# Side-chain swaps in a minibinder against the PhiRv1 phage protein

The target was the PhiRv1 phage protein from Mycobacteriaceae.

Target sequence: MPVLSHEARHHRARVAALSRDRGSDDPELTQAQDDLRNAMLRERAKKIVDDWAPLTDQQRQDIAAILLTGSSRGSGDAA

Starting minibinder: MSEEKAEKALEKIAEEIRELLRMAGGNSQKKLLYFLMGLAEIAAALRKAEARGASEEEIERLEERYEREMIRKLRERGLSDEEIEEMWDTFVN

Predicted starting complex, target first:
């Protein structure tokens, strides 16, 4: 499990504190949840870019091809 | 490393990207995929320049140039300036 960034830990603490005192529709709680989600997305994207960049140009294109055609592979096998 | 092992590594990275696309949600996962590819291509190009011994000043100029080229390519792929800016704010800043 990756270590959370300082930003992500901050927003997780905000969510926990607000969740004790607020309803699920509270705008401040919603914003904190969005902030946490965005921080986690940023962390994952950075890791992906760091993993993707050292690959050869062909390997990077192979990954893109898998992702762009992955949903159609199952339908292609139907007889 | 065997071809089978290399293929497995590529599939693992693809799965990580697929999961990120699912977490992000949004209107078009393909647009986010193109954005992430652009970031990876910039990182790859900068790594090559560093390996050739490029100065820090040259690296900065190359990064700025590659970012402009990335944005142009994203526009050609159908992303609006607003979509590009939102993705930049979410994933880079």

All structures and binding effects described here were predicted by computation, and none was measured.

## K48M/T90E

In the starting design, which served as the first lead, K48 on helix 2 formed a salt bridge with target D57 while lying near target R60. T90 on helix 4 made a backbone hydrogen bond to target R42. The computed result for K48M/T90E was weaker binding, and the lead was kept. E90 preserved the hydrogen bond, but M48 made no lasting contact. Losing the charge pair with D57 was the likeliest cost, although the swaps were not tested apart.

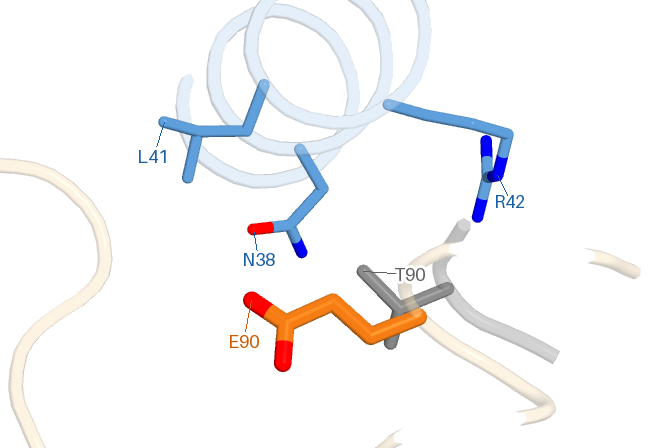
T90E near target N38, L41 and R42, with the old side chain in gray, the new one in orange and target residues in blue. Only one of the repeated predictions is pictured each time, with dashes for its possible hydrogen bonds; the text goes by what most predictions agree on, which may be fewer bonds.

## Q29S/E67L/T90I

Binder Q29 on helix 2 and E67 on helix 3 had no persistent target contacts, while T90 supplied the backbone bond to target R42. The predictions suggested that Q29S/E67L/T90I probably made no real difference, and it was not adopted. S29 and L67 stayed off the interface and I90 kept the bond, as expected of an interaction that did not depend on the threonine hydroxyl.

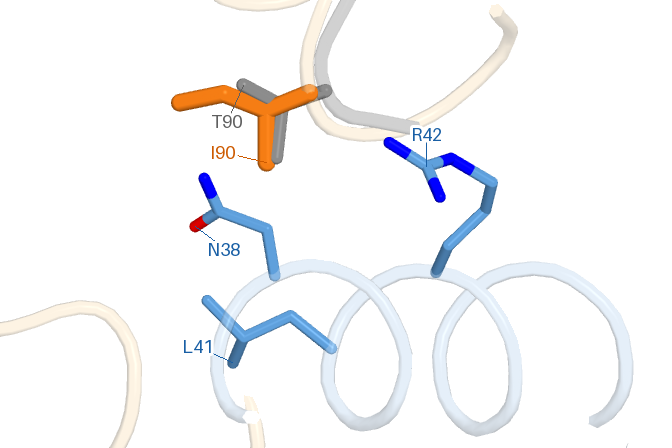
T90I beside target N38, L41 and R42.

## E16Y/E19L

On binder helix 1, E16 rested against target I48, close to the similarly charged D51, and E19 grazed target R44. With E16Y/E19L in place, the binder was predicted to fall far short of the current lead. The mutant could not be placed reliably on the target. Removing two acids beside the target's basic R44 and K47 may have outweighed any relief from repulsion by D51.

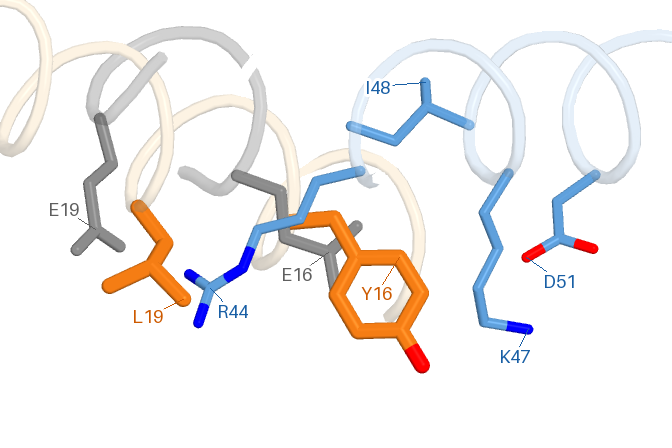
E16Y/E19L with target R44, K47, I48 and D51.

## I17L/N93Y

Binder I17 on helix 1 sat against the hydrophobic target residues I48, W52 and L67, and the terminal N93 only brushed target R42. Introducing I17L/N93Y brought a decline in predicted binding and left the complex uncertain. Leucine is as large as isoleucine but branches farther from the backbone, so it may have fitted this patch less well. The new terminal tyrosine could also have contributed.

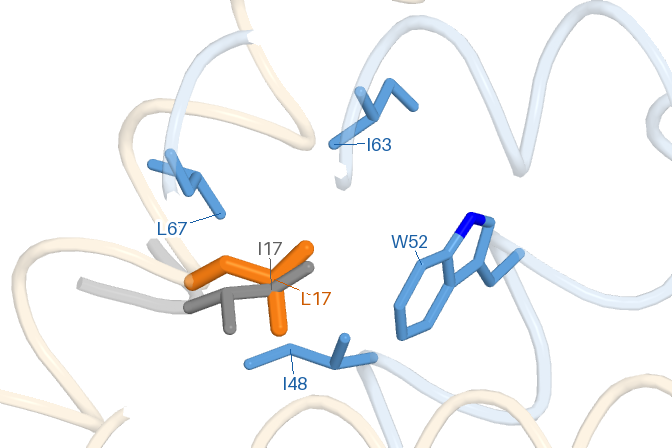
I17L among target I48, W52, I63 and L67.

## L39R/R47Y/T90S

Binder helix 2 met target V49 through L39 and target P54 through R47, while T90 bonded to target R42. Checked in silico, L39R/R47Y/T90S looked like a downgrade. No dependable arrangement of the complex emerged. Setting a charged arginine against the nonpolar V49 was a plausible cause, but its effect could not be separated from those of the other swaps.

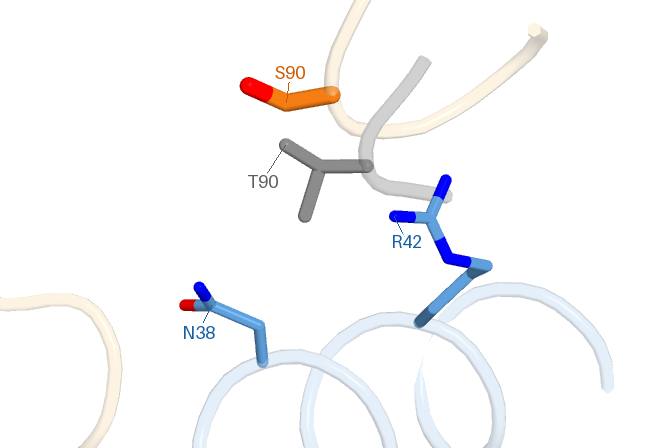
T90S near target N38 and R42.

## I17V/R18K

Binder I17 contacted target I48, W52 and L67, and its neighbor R18 also lay against L67. The I17V/R18K mutant kept roughly the same predicted affinity and did not replace the lead. Both new residues retained their partners. Valine shares isoleucine's branch at the beta carbon, which may explain why it appeared acceptable where leucine had not. Lysine, like arginine, offers a long aliphatic stem to a neighboring leucine.

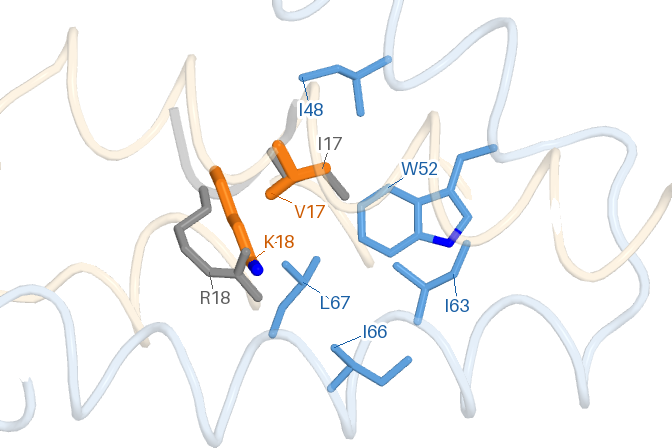
I17V/R18K with target I48, W52, I63, I66 and L67.

## L20H/L36E

Binder L20 on helix 1 nestled among target L41, R44, A45 and I48, while L36 on helix 2 lightly touched target A45, V49 and W52. Much weaker binding was computed for L20H/L36E, and its position on the target was unresolved. Both swaps put polar groups against a mostly hydrophobic surface, where they would probably have shed water without finding compensating partners.

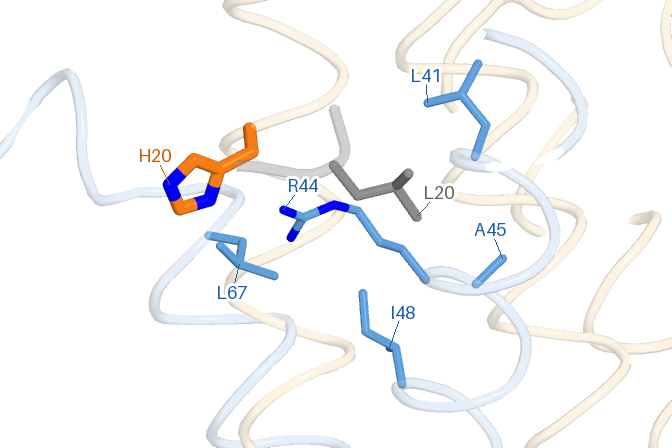
L20H, laid onto the earlier design's pose, with target L41, R44, A45, I48 and L67.

## L10I/A14I

On binder helix 1, L10 touched target L55, Q59 and I63, and A14 touched target L67. The modelling pointed to a probable gain in affinity for L10I/A14I, which became the current lead. I10 now contacted only target I63, but I14 spanned I63, I66 and L67. Binder N93 also gained a backbone hydrogen bond to target R42. The larger side chain at position 14 plausibly covered hydrophobic surface that alanine had left open, though neither swap was tested alone.

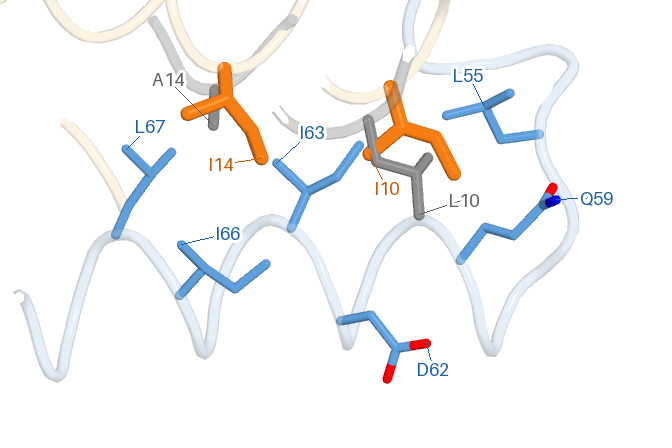
L10I/A14I facing target L55, Q59, D62, I63, I66 and L67.

## A44E/N93Q

Binder A44 on helix 2 lay against target A53, and N93 held its new bond to target R42. With A44E/N93Q in place, the binder was predicted to underperform the current lead. E44 kept the A53 contact and formed a salt bridge with target R60, but also approached the acidic D57. Q93 merely skimmed R42, and binder I14 lost touch with target L67. Repulsion and lost contacts apparently outweighed the new bridge.

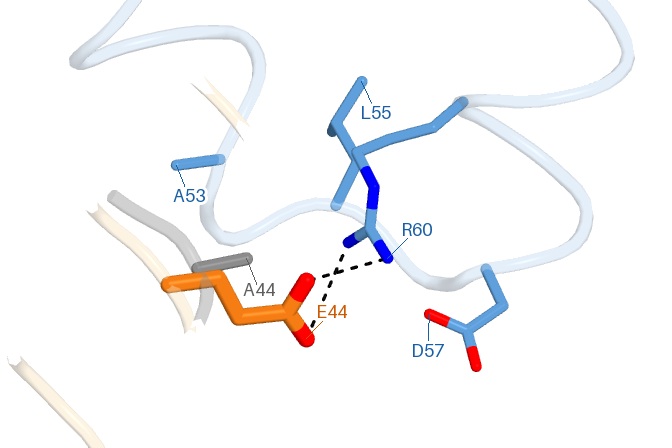
A44E near target A53, L55, D57 and R60.

## E19Q/F91L

Binder E19 made only glancing contact with target R44, while F91 on helix 4 covered target L41 and A45. Introducing E19Q/F91L left predicted binding essentially unchanged, so the lead stood. Q19 hydrogen-bonded to R44, and L91 kept both of phenylalanine's partners, suggesting that the ring was dispensable. Binder L20 and L36 gained contacts with target R44 and A45, respectively, perhaps offsetting the loss of those from binder K30 to target L68 and binder N93 to target R42.

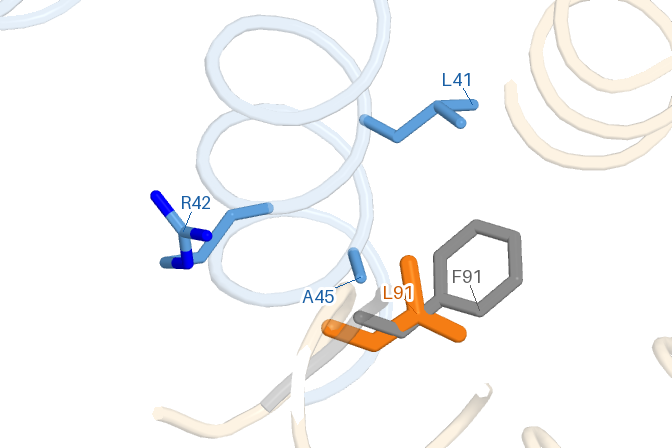
F91L beside target L41, R42 and A45.

## I17K/K30V

Binder I17 occupied the patch formed by target I48, W52 and L67, and K30 on helix 2 leaned on target L68. In silico, I17K/K30V looked like a severe downgrade, with no trustworthy binding geometry. Lysine at position 17 would have driven a charge into a nonpolar site, which was the most likely explanation. The shorter V30 may also have fallen short of L68.

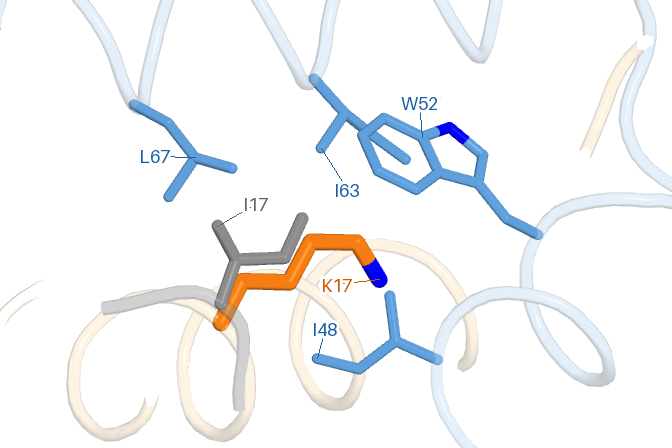
I17K among target I48, W52, I63 and L67.

## I13M/L39T/A43V

Binder I13 on helix 1 contacted target D51, W52, L55 and I63. On helix 2, L39 touched target V49, and A43 just reached target V49 and A53. The I13M/L39T/A43V mutant lost predicted affinity and was set aside. M13 no longer met I63, although T39 kept V49 and V43 engaged both its neighbors more fully. Binder R47 exchanged target P54 for a salt bridge with target D50, and binder N93 lost its bond to target R42. Unbranched methionine may have fitted less snugly, and threonine offered less hydrophobic surface than leucine.

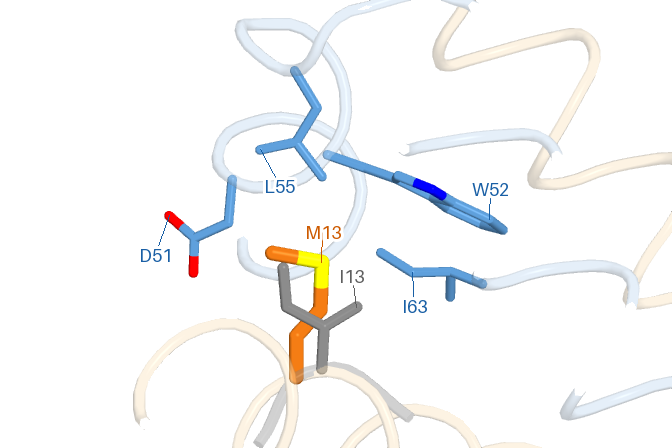
I13M with target D51, W52, L55 and I63.

## M37A/A43S

On binder helix 2, M37 stretched across target W52, Q61 and A64, while A43 sat at the fringe of target V49 and A53. Computed binding for M37A/A43S was about the same, and the current lead was retained. A37 touched only W52, and S43 remained marginal. Binder E41 formed a salt bridge with target R60, albeit near target D57. Either methionine's extra reach mattered little or this new pairing compensated for it.

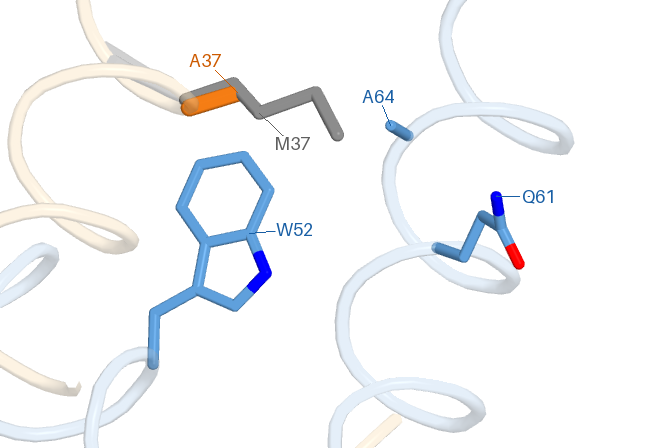
M37A near target W52, Q61 and A64.

## I13V/F91L

Binder I13 contacted target D51, W52, L55 and I63, and F91 contacted target L41 and A45. The predictions indicated a probable gain in affinity for I13V/F91L, and it became the current lead. V13 gave up L55 but, unlike methionine, kept I63, while L91 retained both partners. Binder K12 gained a salt bridge with target D51, and binder L20 and L36 gained contacts with target R44 and A45. The contacts from binder I14 to target L67 and binder N93 to target R42 were lost. Smaller side chains may have let the helices settle more favorably. F91L had appeared neutral alongside E19Q, which hinted at a role for I13V without isolating it.

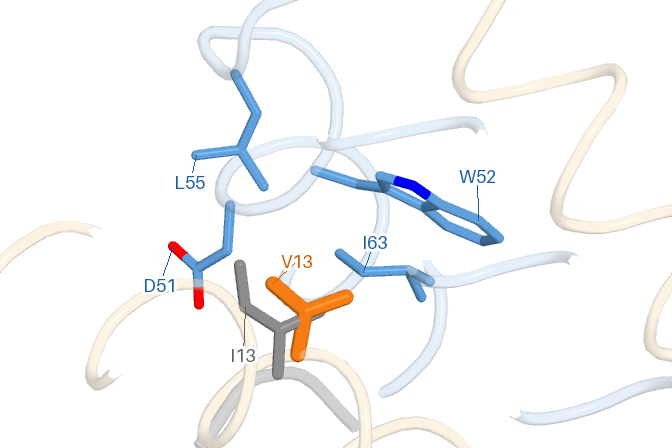
I13V with target D51, W52, L55 and I63.

## R18K/A43S

Binder R18 lay against target L67, and A43 was in faint contact with target V49 and A53. With R18K/A43S in place, the binder was predicted to match the current lead, and the swaps were not kept. Both positions preserved their contacts. Binder R47 gained a salt bridge with target D50, while binder A44 lost contact with target R60. Each swap had now appeared in two neutral mutants, suggesting that these edge positions tolerated conservative changes.

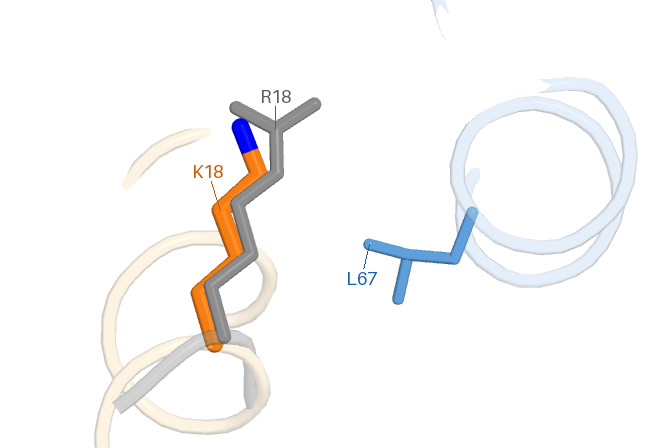
R18K beside target L67.

## A9P/A40V/D89E

Binder A40 on helix 2 sat against target W52. A9 on helix 1 and D89 on helix 4 only grazed target L55 and R42, respectively. Introducing A9P/A40V/D89E caused a steep decline in predicted binding, and no credible complex was obtained. Proline could have disrupted helix 1, since it cannot donate a backbone hydrogen bond, and valine could have crowded the tryptophan. Either might have been enough.

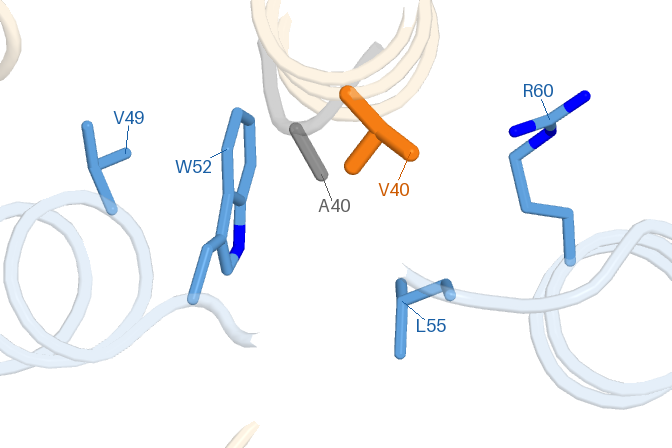
A40V near target V49, W52, L55 and R60.

## L20V/A24E/T90Y

Binder L20 contacted target L41, R44, A45 and I48. Farther along helix 1, A24 made a backbone hydrogen bond to target R37, and on helix 4, T90 touched target N38 and bonded to target R42. In silico, L20V/A24E/T90Y looked like a large downgrade. V20 lost L41 and A45, E24 replaced the backbone bond with a salt bridge to R37, and Y90 kept its contacts. The shortened side chain at position 20 probably left a hydrophobic gap that the added charge pair could not offset.

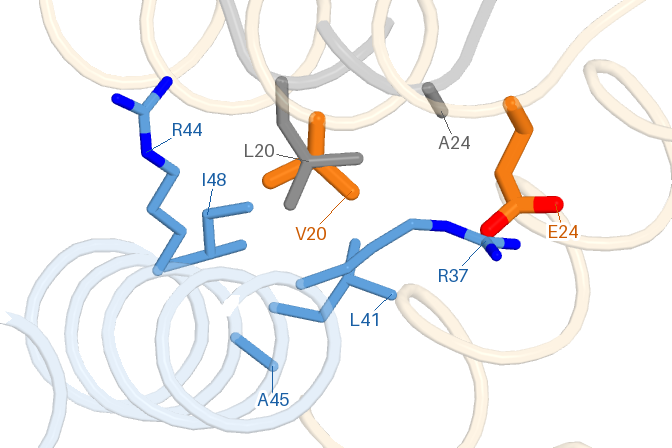
L20V/A24E with target R37, L41, R44, A45 and I48.

## I10L/I17Y

Binder I10 now touched target Q59 and I63, while I17 still met target I48, W52 and L67. The I10L/I17Y mutant lost much of its predicted affinity. L10, which restored the starting residue, kept both contacts. Y17 held I48 and L67 but lost W52, which binder L33 now touched. The bulky ring was the likelier culprit, consistent with a site that had seemed to accept only compact, beta-branched hydrophobic residues.

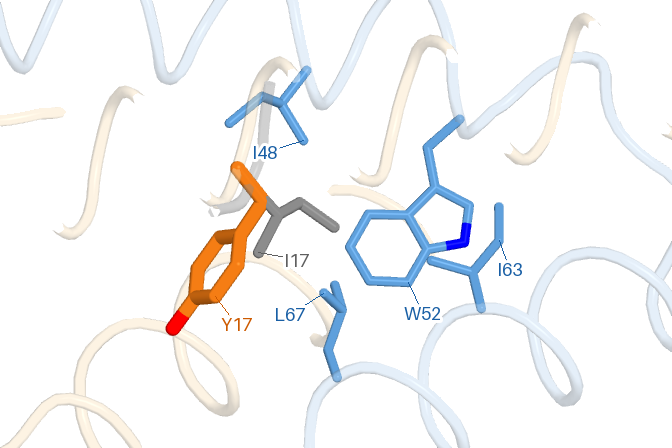
I17Y among target I48, W52, I63 and L67.

## L33I/Y34M/E63K

On binder helix 2, L33 contacted target L67 and L68, and Y34 contacted L68. Binder E63 on helix 3 lay away from the interface. Tighter binding was computed for L33I/Y34M/E63K, which became the current lead. I33 and M34 kept the same partners, and K63 still had none. Binder K30 gained a hydrogen bond to the backbone of target L68, while binder R18 lost target L67. A better fit around L68 was possible, but the contacts did not clearly explain the gain.

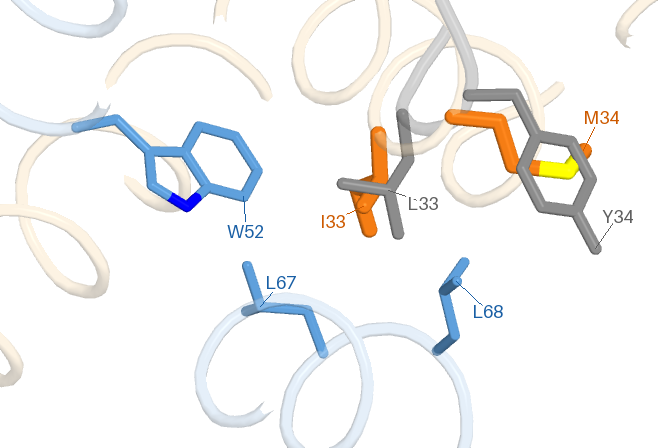
L33I/Y34M with target W52, L67 and L68.

## The final design

The best design overall carried L10I/I13V/A14I/L33I/Y34M/E63K/F91L. It was predicted to bind far better than the starting minibinder, and its interface was modelled with confidence.

Final sequence: MSEEKAEKAIEKVIEEIRELLRMAGGNSQKKLIMFLMGLAEIAAALRKAEARGASEEEIERLKERYEREMIRKLRERGLSDEEIEEMWDTLVN

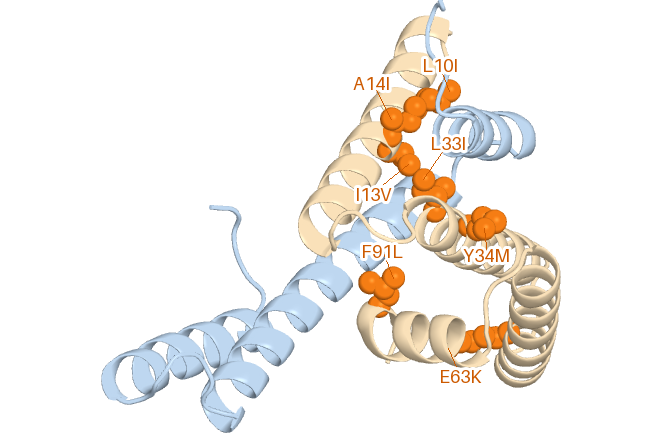
The whole final complex, with the target in pale blue, the binder in pale orange and side chains that differ from the start as orange spheres.

## What the target wants from a binder

The predictions favored close hydrophobic coverage of the target's helices, from L41 and A45 through I48 and W52 to I63, I66, L67 and L68. Binder positions 17 and 20 appeared central. Position 17 suited isoleucine or valine, whereas mutants carrying leucine, lysine or tyrosine there were all predicted to bind less well. Position 20 appeared to need leucine's reach and nonpolar character. Around target I63, the favored combination was isoleucine at binder positions 10 and 14 with valine at 13. Binder I33, M34 and K30 enclosed target L68, and leucine sufficed at position 91 against target L41 and A45.

At the rim, the favored design paired binder K12, E16, E19, E41 and K48 with target D51, K47, R44, R60 and D57, respectively, and kept backbone hydrogen bonds from binder positions 24 and 90 to target R37 and R42. A new salt bridge was not in itself a sign of better predicted binding, particularly beside a like charge or at the expense of nonpolar contact.

Because swaps were always tested in groups, these preferences remain inferences. On that footing, the predictions argued against polar or charged residues at binder positions 17, 20, 36 and 39, extra bulk at 17 or 40, proline within helix 1, and removing both acids at 16 and 19. They favored modest changes of shape among hydrophobic side chains, with the surrounding charge pairs left intact.